Researcher: The target is an anti-sigma factor antagonist from Actinocrispum wychmicini: MVSDGEALLLRYRVAPDVDATIVHVTGEIDLSTSTTFADAMTHALAGRTSVVVVDLEDVTFMGSIGLGQLVKAHDRAARSQRFLRIADGTAAAHRAIEVSGLDQVLSVFATVDDAIAG

The starting binder is an antibody Fv: VH: QVQLPESGPRLVKPSETLSLTCSVSGESITYGWSGFTWIRQHPGKGLEWIGNILLNGQTKYSPSLKTRLTISIDTSKNQFYLRLNSATAADTAVYYCARVSIRLMEDGSVPPMKLVWGQGTTVTVSS VL: DIVMTQSPLSLPVTPGEPASISCRSSQSVVSSYGVNLLDWYLQKPGQSPQLLIYLASNRYSGVPDRFSGSGSGTYFTLKISRVEAEDVGVYYCMQRLQIPPTFGQGTKVEIK

Computed backbone of the complex, before any changes:
């Protein structure tokens, strides 16, 4: 199951839900993991559901480059008439979003369940 | 250069609906990172946040105004709207619309949040 | 609502002298992650408000270094080390920890 890649600082899993596609992200999002996070966004948006939820509840660090990637994913979703929603939890992602003010331009929720409900 | 002219009736009678339009120019609101906010400034007093709306229609309202307040957006017209029902003299103010916009820096990072404010329009609620 | 109280409400200044404006909140504006969600705005005569200081102490791009912000929790200060004529206007603090974001009453800075 675990490859050398699973020992990385960042991993993700895309899961379907009835009305949404959910990408669960775990670990640290920074310059060194940015390719993995970009892949996560690409795979989350590859489906056809009108709602895509980015689950950051288990993110332990989120740098400015990761915030930029969320903003790019939001723009991609909007161009395809889809909704990108963020579950930032009460962890590092929440702090990063507060500092940047992104909660005023992105659809941010405390939990995945809240993000699915909209 | 982004401009946010506010428009609507300058005089509103008590109990009627205060309706304002904010027209966004210089950048399409269909694309990018935008939240839109209404703020008002009472005569001889300070600023009061009214509410905001995201491109997906999600809103946040000031609790004191929430029961009378509707903010909406029409991306095809690059406009967003304020409706405040049951106007009273206390609603007399200069009304600003503002755009919260975050543009990626060249390195892909996010700069600090910035509001871009309209010029403001005065609305008087009087018999 | 979090009530923001500014002092003084009127601040006549002589160019070249320092100025100080305080802002007190009725409850802490520090998030559970230690971030002071407190911003300062300047509304120059005939203009809309413009951001000066974000997150209590960070100068926004293009803001001269004579402006500084400090404080935490419920008490914050904006200082101008040497006031210039272009600094006249109304200064507001604003908290954005809670909905609704709320502003202080404003401090009018003017040349005496």
């Amino acid at each position: 199951m675990v490859s050398d890649g699973e020992a990385l600082l960042l991993r993700y899993r895309v899961a379907p839900d009835v009305d949404a596609t959910i990408v669960h992200v775990t670990g640290e999002i920074d310059l060194s993991t940015s390719t993995t996070f970009a892949d996560a966004m690409t795979h989350a948006l590859a489906g056809r559901t009108s709602v895509v939820v980015v689950d950051l509840e288990d993110v332990t660090f989120m740098g400015s480059i990761g915030l930029g990637q969320l903003v790019k994913a939001h723009d991609r979703a909007a161009r395809s008439q889809r909704f990108l929603r963020i579950a930032d939890g009460t962890a590092a992602a929440h702090r990063a979003i507060e500092v940047s003010g992104l909660d005023q331009v992105l659809s941010v929720f405390a939990t995945v369940d809240d993000a699915i409900a909209g | 250069q982004v401009q946010l002219p506010e428009s609507g009736p300058r005089l509103v009678k008590p109990s009627e609906t205060l309706s304002l339009t904010c027209s966004v120019s210089g950048e399409s609101i269909t694309y990018g990172w935008s939240g839109f906010t209404w703020i008002r400034q009472h005569p001889g007093k300070g600023l009061e946040w009214i509410g905001n709306i995201l491109l997906n229609g999600q809103t946040k309202y000031s609790p004191s105004l929430k029961t009378r307040l509707t903010i909406s957006i029409d991306t095809s017209k690059n406009q967003f709207y304020l409706r405040l029902n049951s106007a009273t003299a206390a609603d007399t103010a200069v009304y600003y619309c503002a755009r919260v916009s975050i543009r990626l820096m060249e390195d892909g990072s996010v700069p600090p949040m910035k509001l871009v404010w309209g010029q403001g329009t005065t609305v008087t609620v009087s018999s | 609502d979090i009530v923001m109280t500014q002092s003084p409400l009127s601040l006549p200044v002589t160019p070249g002298e320092p100025a100080s404006i305080s802002c007190r909140s009725s409850q802490s504006v520090v998030s559970s992650y230690g971030v002071n969600l407190l911003d300062w705005y300047l509304q120059k005569p005939g203009q809309s408000p413009q951001l000066l200081i974000y997150l209590a102490s960070n100068r926004y791009s293009g803001v001269p270094d004579r402006f500084s912000g400090s404080g935490s929790g419920t008490y914050f200060t904006l200082k101008i080390s040497r006031v210039e004529a272009e600094d006249v206007g109304v200064y507001y603090c604003m908290q954005r920890l809670q909905i609704p974001p709320t502003f202080g009453q404003g401090t009018k800075v003017e040349i005496k």

Where do they meet?

Modeller: On a mostly helical surface with adjoining strands and loops. All structures and binding outcomes here are computed predictions, not measurements. Binder residues carry H: or L: for the heavy or light chain, numbered sequentially along each; target residues have no prefix.

CDR-H1 lies against Val71, Lys72 and Asp75, and CDR-H2 against Phe83, Val105 and Ser107. CDR-H3 spans the Ser64 helix and the stretch around Leu102, while the light chain covers the region from Thr90 to Val99.

Researcher: Is H:G35E expected to increase affinity?

Modeller: No, a decrease is expected. H:Gly35 in CDR-H1 only grazes Gln104 and Val105. Glutamate may be hard to accommodate there, but the variant has no reliable pose to confirm that.

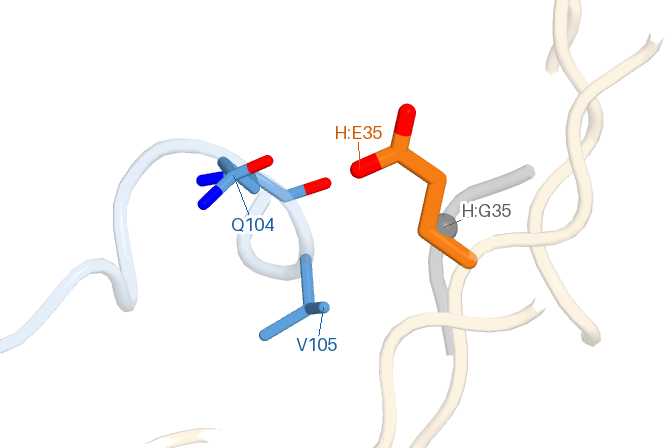
H:G35E near Gln104 and Val105, with the old side chain gray, the new one orange and target residues blue. The close-ups each come from a single predicted structure, whose polar contacts are dashed; the discussion ignores those that don't recur across predictions.

Researcher: Is predicted binding lower or higher after H:N56I?

Modeller: Lower. H:Asn56 in CDR-H2 rests on Phe83 and hydrogen-bonds to Ser107. An isoleucine side chain cannot make that bond, a plausible cost, though its own placement is uncertain.

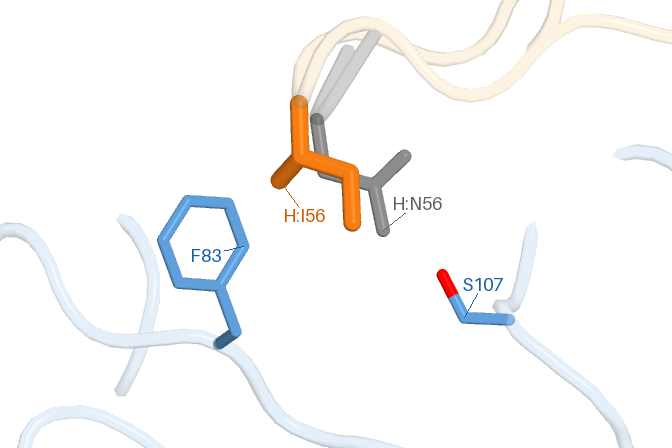
H:N56I laid onto the earlier pose, beside Phe83 and Ser107.

Researcher: Is modelled binding worse or better with L:S31N?

Modeller: Far worse. L:Ser31 in CDR-L1 hydrogen-bonds to Glu98. Asparagine is also polar but longer, so the site may need the short reach of a hydroxyl. The variant cannot be placed with confidence.

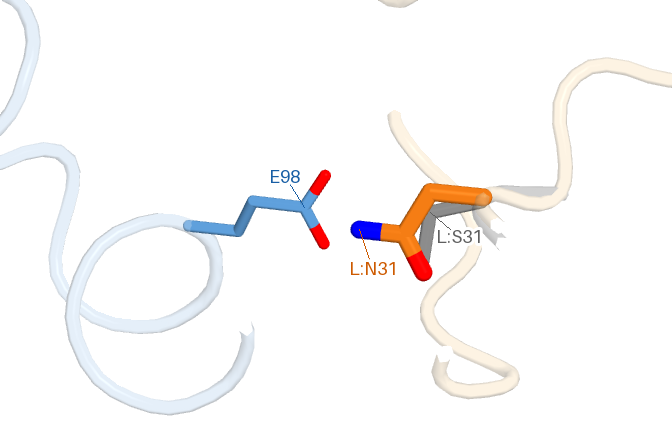
L:S31N laid onto the earlier pose, beside Glu98.

Researcher: Should we expect L:V35Y to raise affinity?

Modeller: No real change is expected, so the start remains our baseline. Tyrosine lies against Arg95 and Val99, as valine does. The heavy chain gains hydrogen bonds to Asp75, Asp103 and Gln104 but loses packing on Ser64, Val71 and Lys72, and these shifts may cancel.

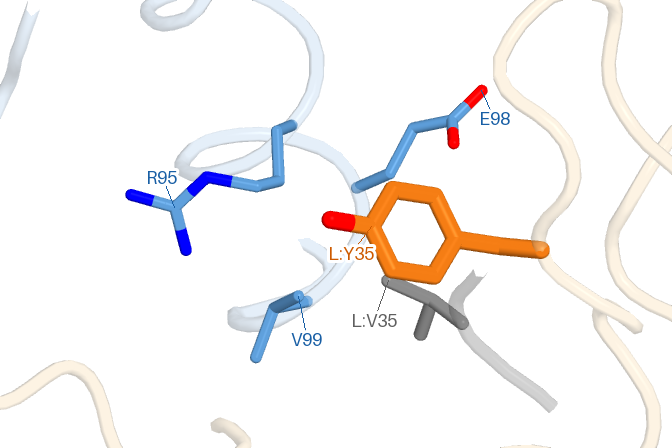
L:V35Y with Arg95, Glu98 and Val99.

Researcher: Does computed binding fall or rise after H:Q58E?

Modeller: It rises, and this becomes the baseline. H:Gln58 in CDR-H2 hydrogen-bonds to Ser107. Glutamate keeps that bond, packs against Phe83 and forms a salt bridge with Arg85. Adding a complementary charge with almost no change of shape probably explains the gain, even though CDR-H3 loses contacts with Ser64 and Leu102.

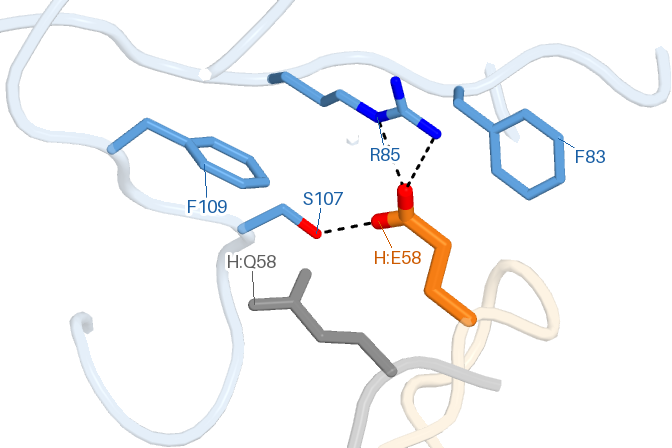
H:Q58E with Phe83, Arg85, Ser107 and Phe109.

Researcher: Is predicted binding worse or better with H:Y31S+H:W33Y?

Modeller: Better, and both replacements are carried forward. Neither residue at H:31 holds a steady target contact. In the baseline, H:Trp33 lies against Val71, His74, Val105 and Leu106 and hydrogen-bonds to the Val105 backbone. Tyrosine instead rests on Val71 and Asp75, while H:Asn56 gains a hydrogen bond to His74. The smaller ring may let neighbouring loops settle, but neither replacement can be credited alone.

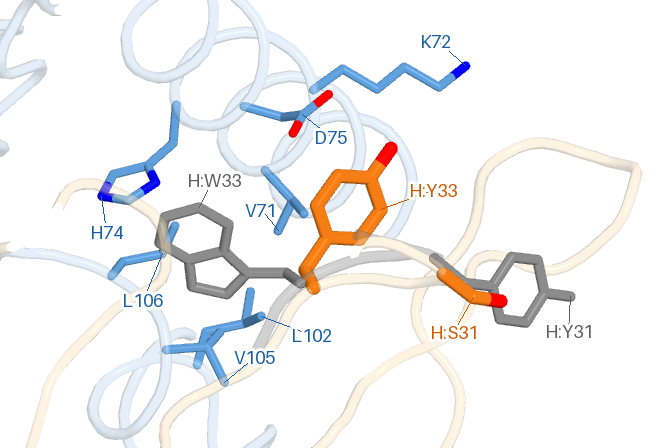
H:Y31S+H:W33Y with target residues including Val71, His74, Asp75 and Val105.

Researcher: Is H:S34I+H:E58I expected to increase affinity?

Modeller: No, a large decrease is expected. H:Ser34 only brushes Val105, whereas isoleucine reaches His74, Val105 and Leu106. However, H:Ile58 gives up the Arg85 salt bridge, the Ser107 hydrogen bond and the Phe83 packing, and H:Tyr33 leaves Val71 and Asp75. Losing the glutamate is a likely cost, although this step does not separate the two replacements.

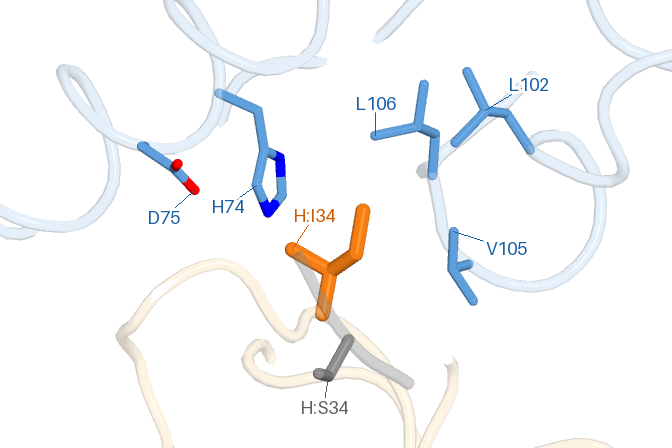
H:S34I with His74, Asp75, Leu102, Val105 and Leu106.

Researcher: Is modelled binding lower or higher after H:G35D?

Modeller: Much lower. Like glycine, aspartate only skims Gln104 and Val105, so the contacts do not explain the drop. Since both acidic replacements fare poorly, I infer that the position has little room or offers a negative charge no partner.

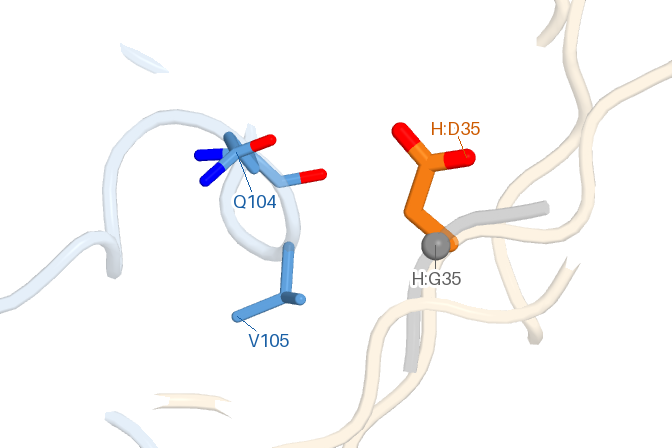
H:G35D near Gln104 and Val105.

Researcher: Does L:V35H make predicted binding worse or better?

Modeller: Far worse. In this baseline, L:Val35 sits against Arg95 and Glu98. Histidine meets Val99 instead, while H:Asn56 loses His74 and L:Tyr33 loses a hydrogen bond to the Gly89 backbone. Bulk alone is an unlikely cause, because tyrosine is tolerated in the starting design. Staying against Arg95, as valine and tyrosine both do, may matter more.

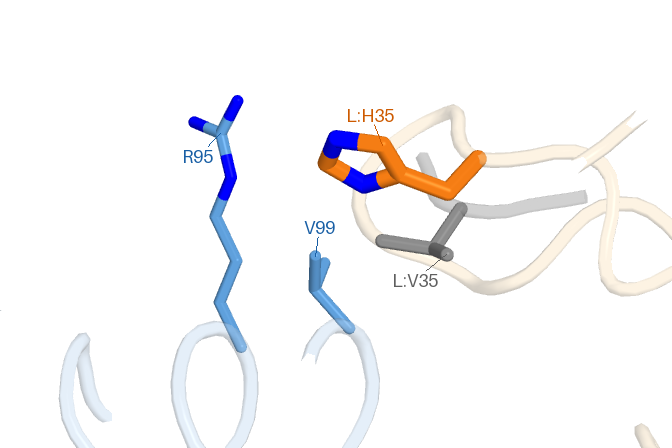
L:V35H with Arg95 and Val99, the old binder laid onto the new pose.

Researcher: Is an affinity gain expected from H:L104S?

Modeller: No, a loss is expected. H:Leu104 in CDR-H3 covers Gly68 and Lys72, and serine keeps only Lys72. A glycine leaves a hollow on a helix surface, which leucine probably fills better than a short polar side chain can.

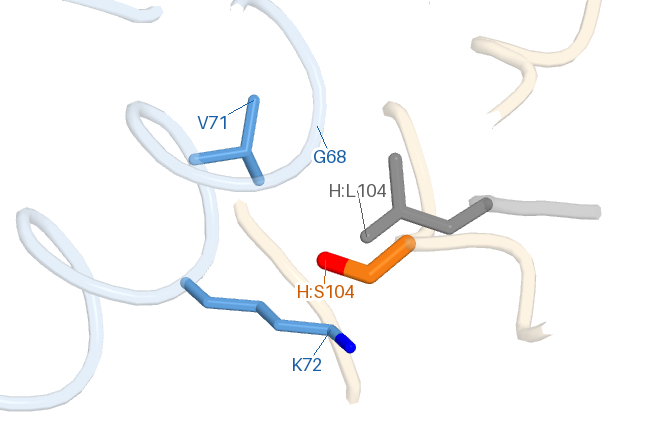
H:L104S with Gly68, Val71 and Lys72.

Researcher: Is computed binding lower or higher after H:V110Q?

Modeller: Lower. In the current baseline, H:Val110 nestles against Leu67 and Leu102, and its backbone hydrogen-bonds to Ser64. Glutamine trades all of this for contact with Ser100. Its polar amide seems ill suited to the leucine patch.

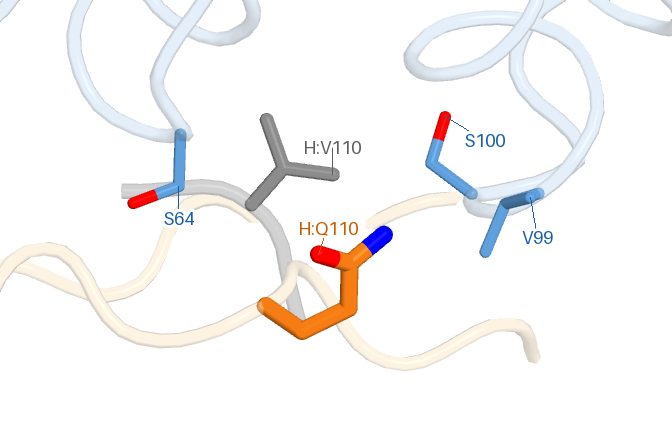
H:V110Q with Ser64, Val99 and Ser100, the old binder laid onto the new pose.

Researcher: Is binding predicted to be worse or better with L:Y33A?

Modeller: Better, so it joins the baseline. L:Tyr33 lies along Gly89, Thr90, His94 and Arg95, hydrogen-bonding to the Gly89 backbone and, through its own backbone, to Arg95. Alanine retains the packing on His94 and Arg95. Across the interface, H:Tyr33 gains a hydrogen bond to His74 and packing on His74 and Leu106. Removing the light-chain ring may let the whole Fv seat more comfortably.

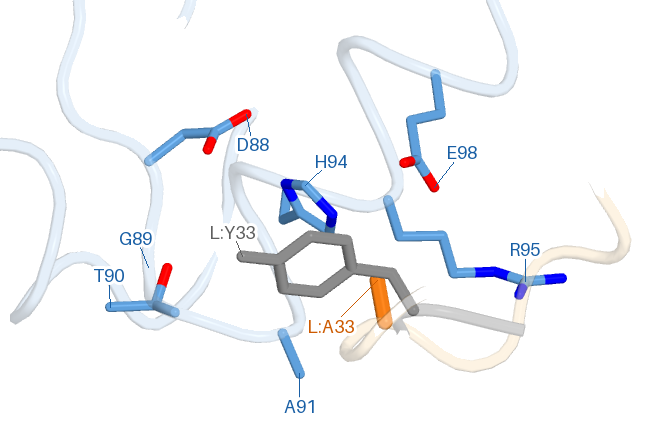
L:Y33A with target residues including Gly89, Thr90, His94 and Arg95.

Researcher: Is H:V110P expected to strengthen binding?

Modeller: No, weaker binding is expected. Proline touches Val99 in place of Leu67, and the backbone bond to Ser64 disappears. The pose shifts, with H:Tyr33 leaving His74 and Asp75 for Leu102. Proline restricts the backbone and lacks an amide hydrogen, and either feature could reshape the loop.

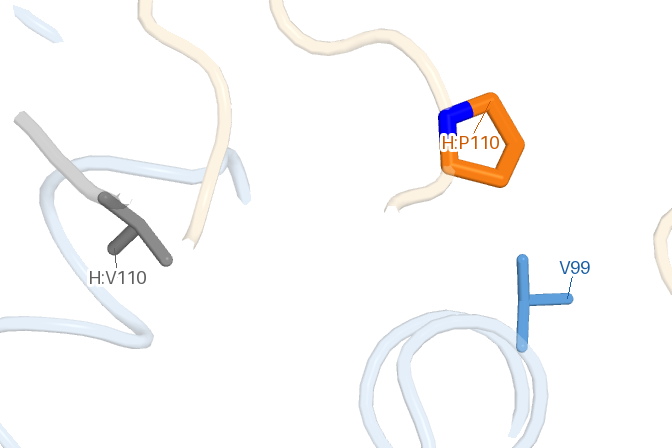
H:V110P with Val99, the old binder laid onto the new pose.

Researcher: Is predicted affinity lower or higher after H:P111K?

Modeller: Higher, and the replacement is kept. Neither proline nor lysine makes a lasting target contact, so direct contacts do not account for it. Nearby, H:Ile102 gains Val105 and H:Ser109 gains Ser64, while H:Tyr33 loses His74 and Val105. Releasing the proline constraint may help CDR-H3 adjust.

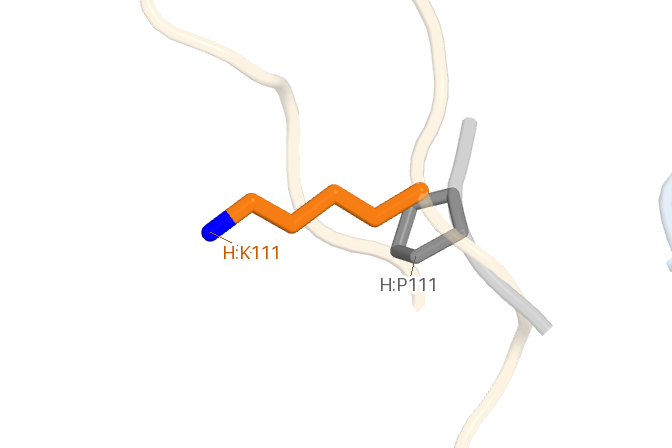
H:P111K, with no target residue close enough to be drawn.

Researcher: Is modelled binding worse or better with H:V110M+L:L55N?

Modeller: Far worse. Methionine keeps Leu67 and adds Leu102, but the backbone bond to Ser64 goes, as does the packing of H:Ser109 there. In CDR-L2, asparagine exchanges leucine's nonpolar contact with Val99 for a hydrogen bond to the Glu98 backbone. Either exchange, or both, could be responsible.

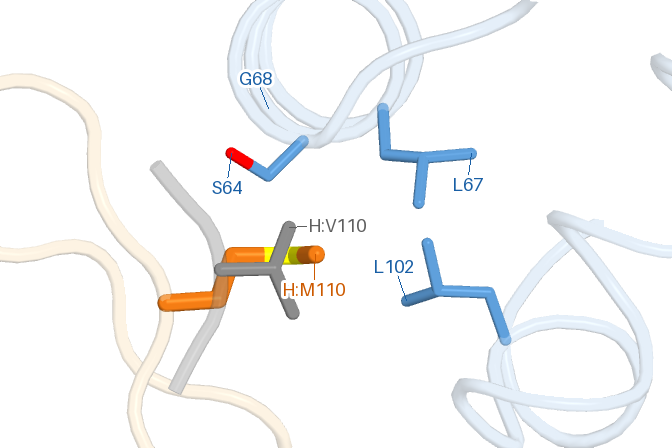
H:V110M with Ser64, Leu67, Gly68 and Leu102.

Researcher: Should H:T30N be expected to increase affinity?

Modeller: No, it is predicted to stay about the same, and the baseline stands. H:Thr30 has no persistent target contact, and asparagine merely grazes Arg79. The hydrogen bond from H:Asn56 to His74 is lost without an evident penalty.

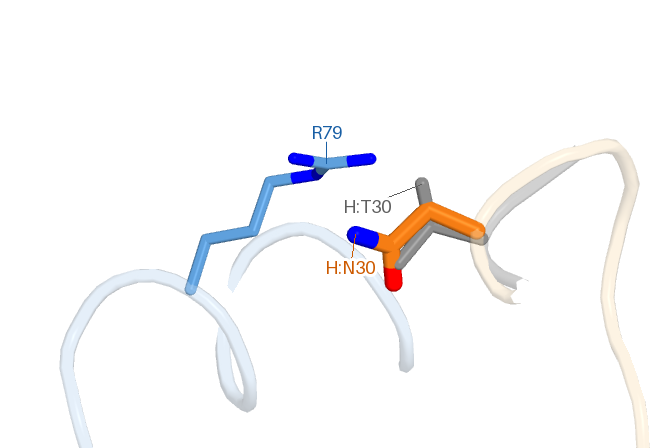
H:T30N near Arg79.

Researcher: Is computed binding lower or higher after H:V100G+H:L104V?

Modeller: Lower. H:Val100 leans on Gln104, whereas glycine hardly reaches Val105. H:Val104 keeps leucine's contacts with Gly68, Val71 and Lys72. Elsewhere, H:Met113 picks up Gln104 and H:Ser109 loses Ser64. Glycine may loosen the base of the loop, but the shorter side chain at H:104 could also contribute.

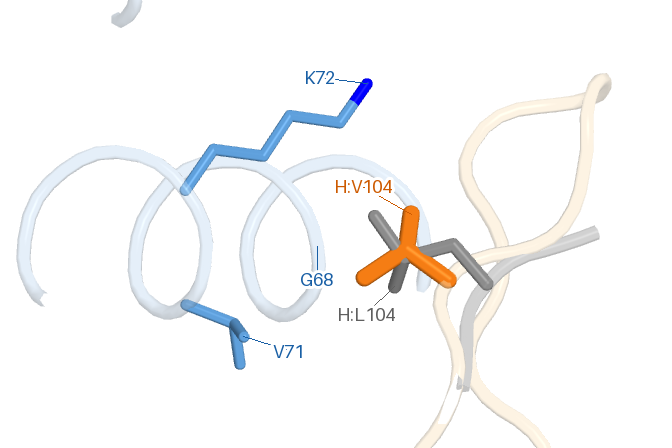
H:L104V with Gly68, Val71 and Lys72.

Researcher: Which design ranks best overall?

Modeller: The one carrying H:Y31S+H:W33Y+H:Q58E+H:P111K+L:Y33A. It is predicted to bind far better than the start, and its interface is modelled with confidence. Its sequence is: VH: QVQLPESGPRLVKPSETLSLTCSVSGESITSGYSGFTWIRQHPGKGLEWIGNILLNGETKYSPSLKTRLTISIDTSKNQFYLRLNSATAADTAVYYCARVSIRLMEDGSVKPMKLVWGQGTTVTVSS VL: DIVMTQSPLSLPVTPGEPASISCRSSQSVVSSAGVNLLDWYLQKPGQSPQLLIYLASNRYSGVPDRFSGSGSGTYFTLKISRVEAEDVGVYYCMQRLQIPPTFGQGTKVEIK

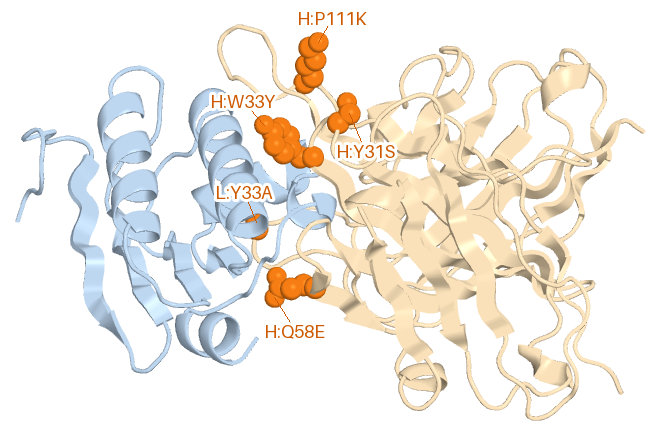
The whole final complex, with the target pale blue, the binder pale orange and side chains that differ from the start as orange spheres.

Researcher: What does this target want from a binder?

Modeller: The predictions favor polar partners in CDR-H2: glutamate at H:58 for Arg85 and Ser107, and asparagine at H:56 beside His74 and Phe83. In CDR-H3 they favor nonpolar side chains, with H:Leu104 over Gly68 and H:Val110 on Leu67, its backbone bonded to Ser64. H:Leu54, H:Val100, H:Ile102 and L:Leu55 add packing, and L:Arg96 pairs with Asp103, though no step isolates their contributions.

In CDR-L1, the favored residues are compact: L:Ser31 for Glu98, L:Ala33 against His94 and Arg95, and L:Val35 on Arg95, where tyrosine is also tolerated. The predictions also prefer H:Tyr33 on Val71 and Asp75, introduced together with H:Ser31, and lysine over proline at H:111.

They argue against acidic residues at H:35, isoleucine at H:56, serine at H:104, glutamine or proline at H:110, asparagine at L:31 and histidine at L:35.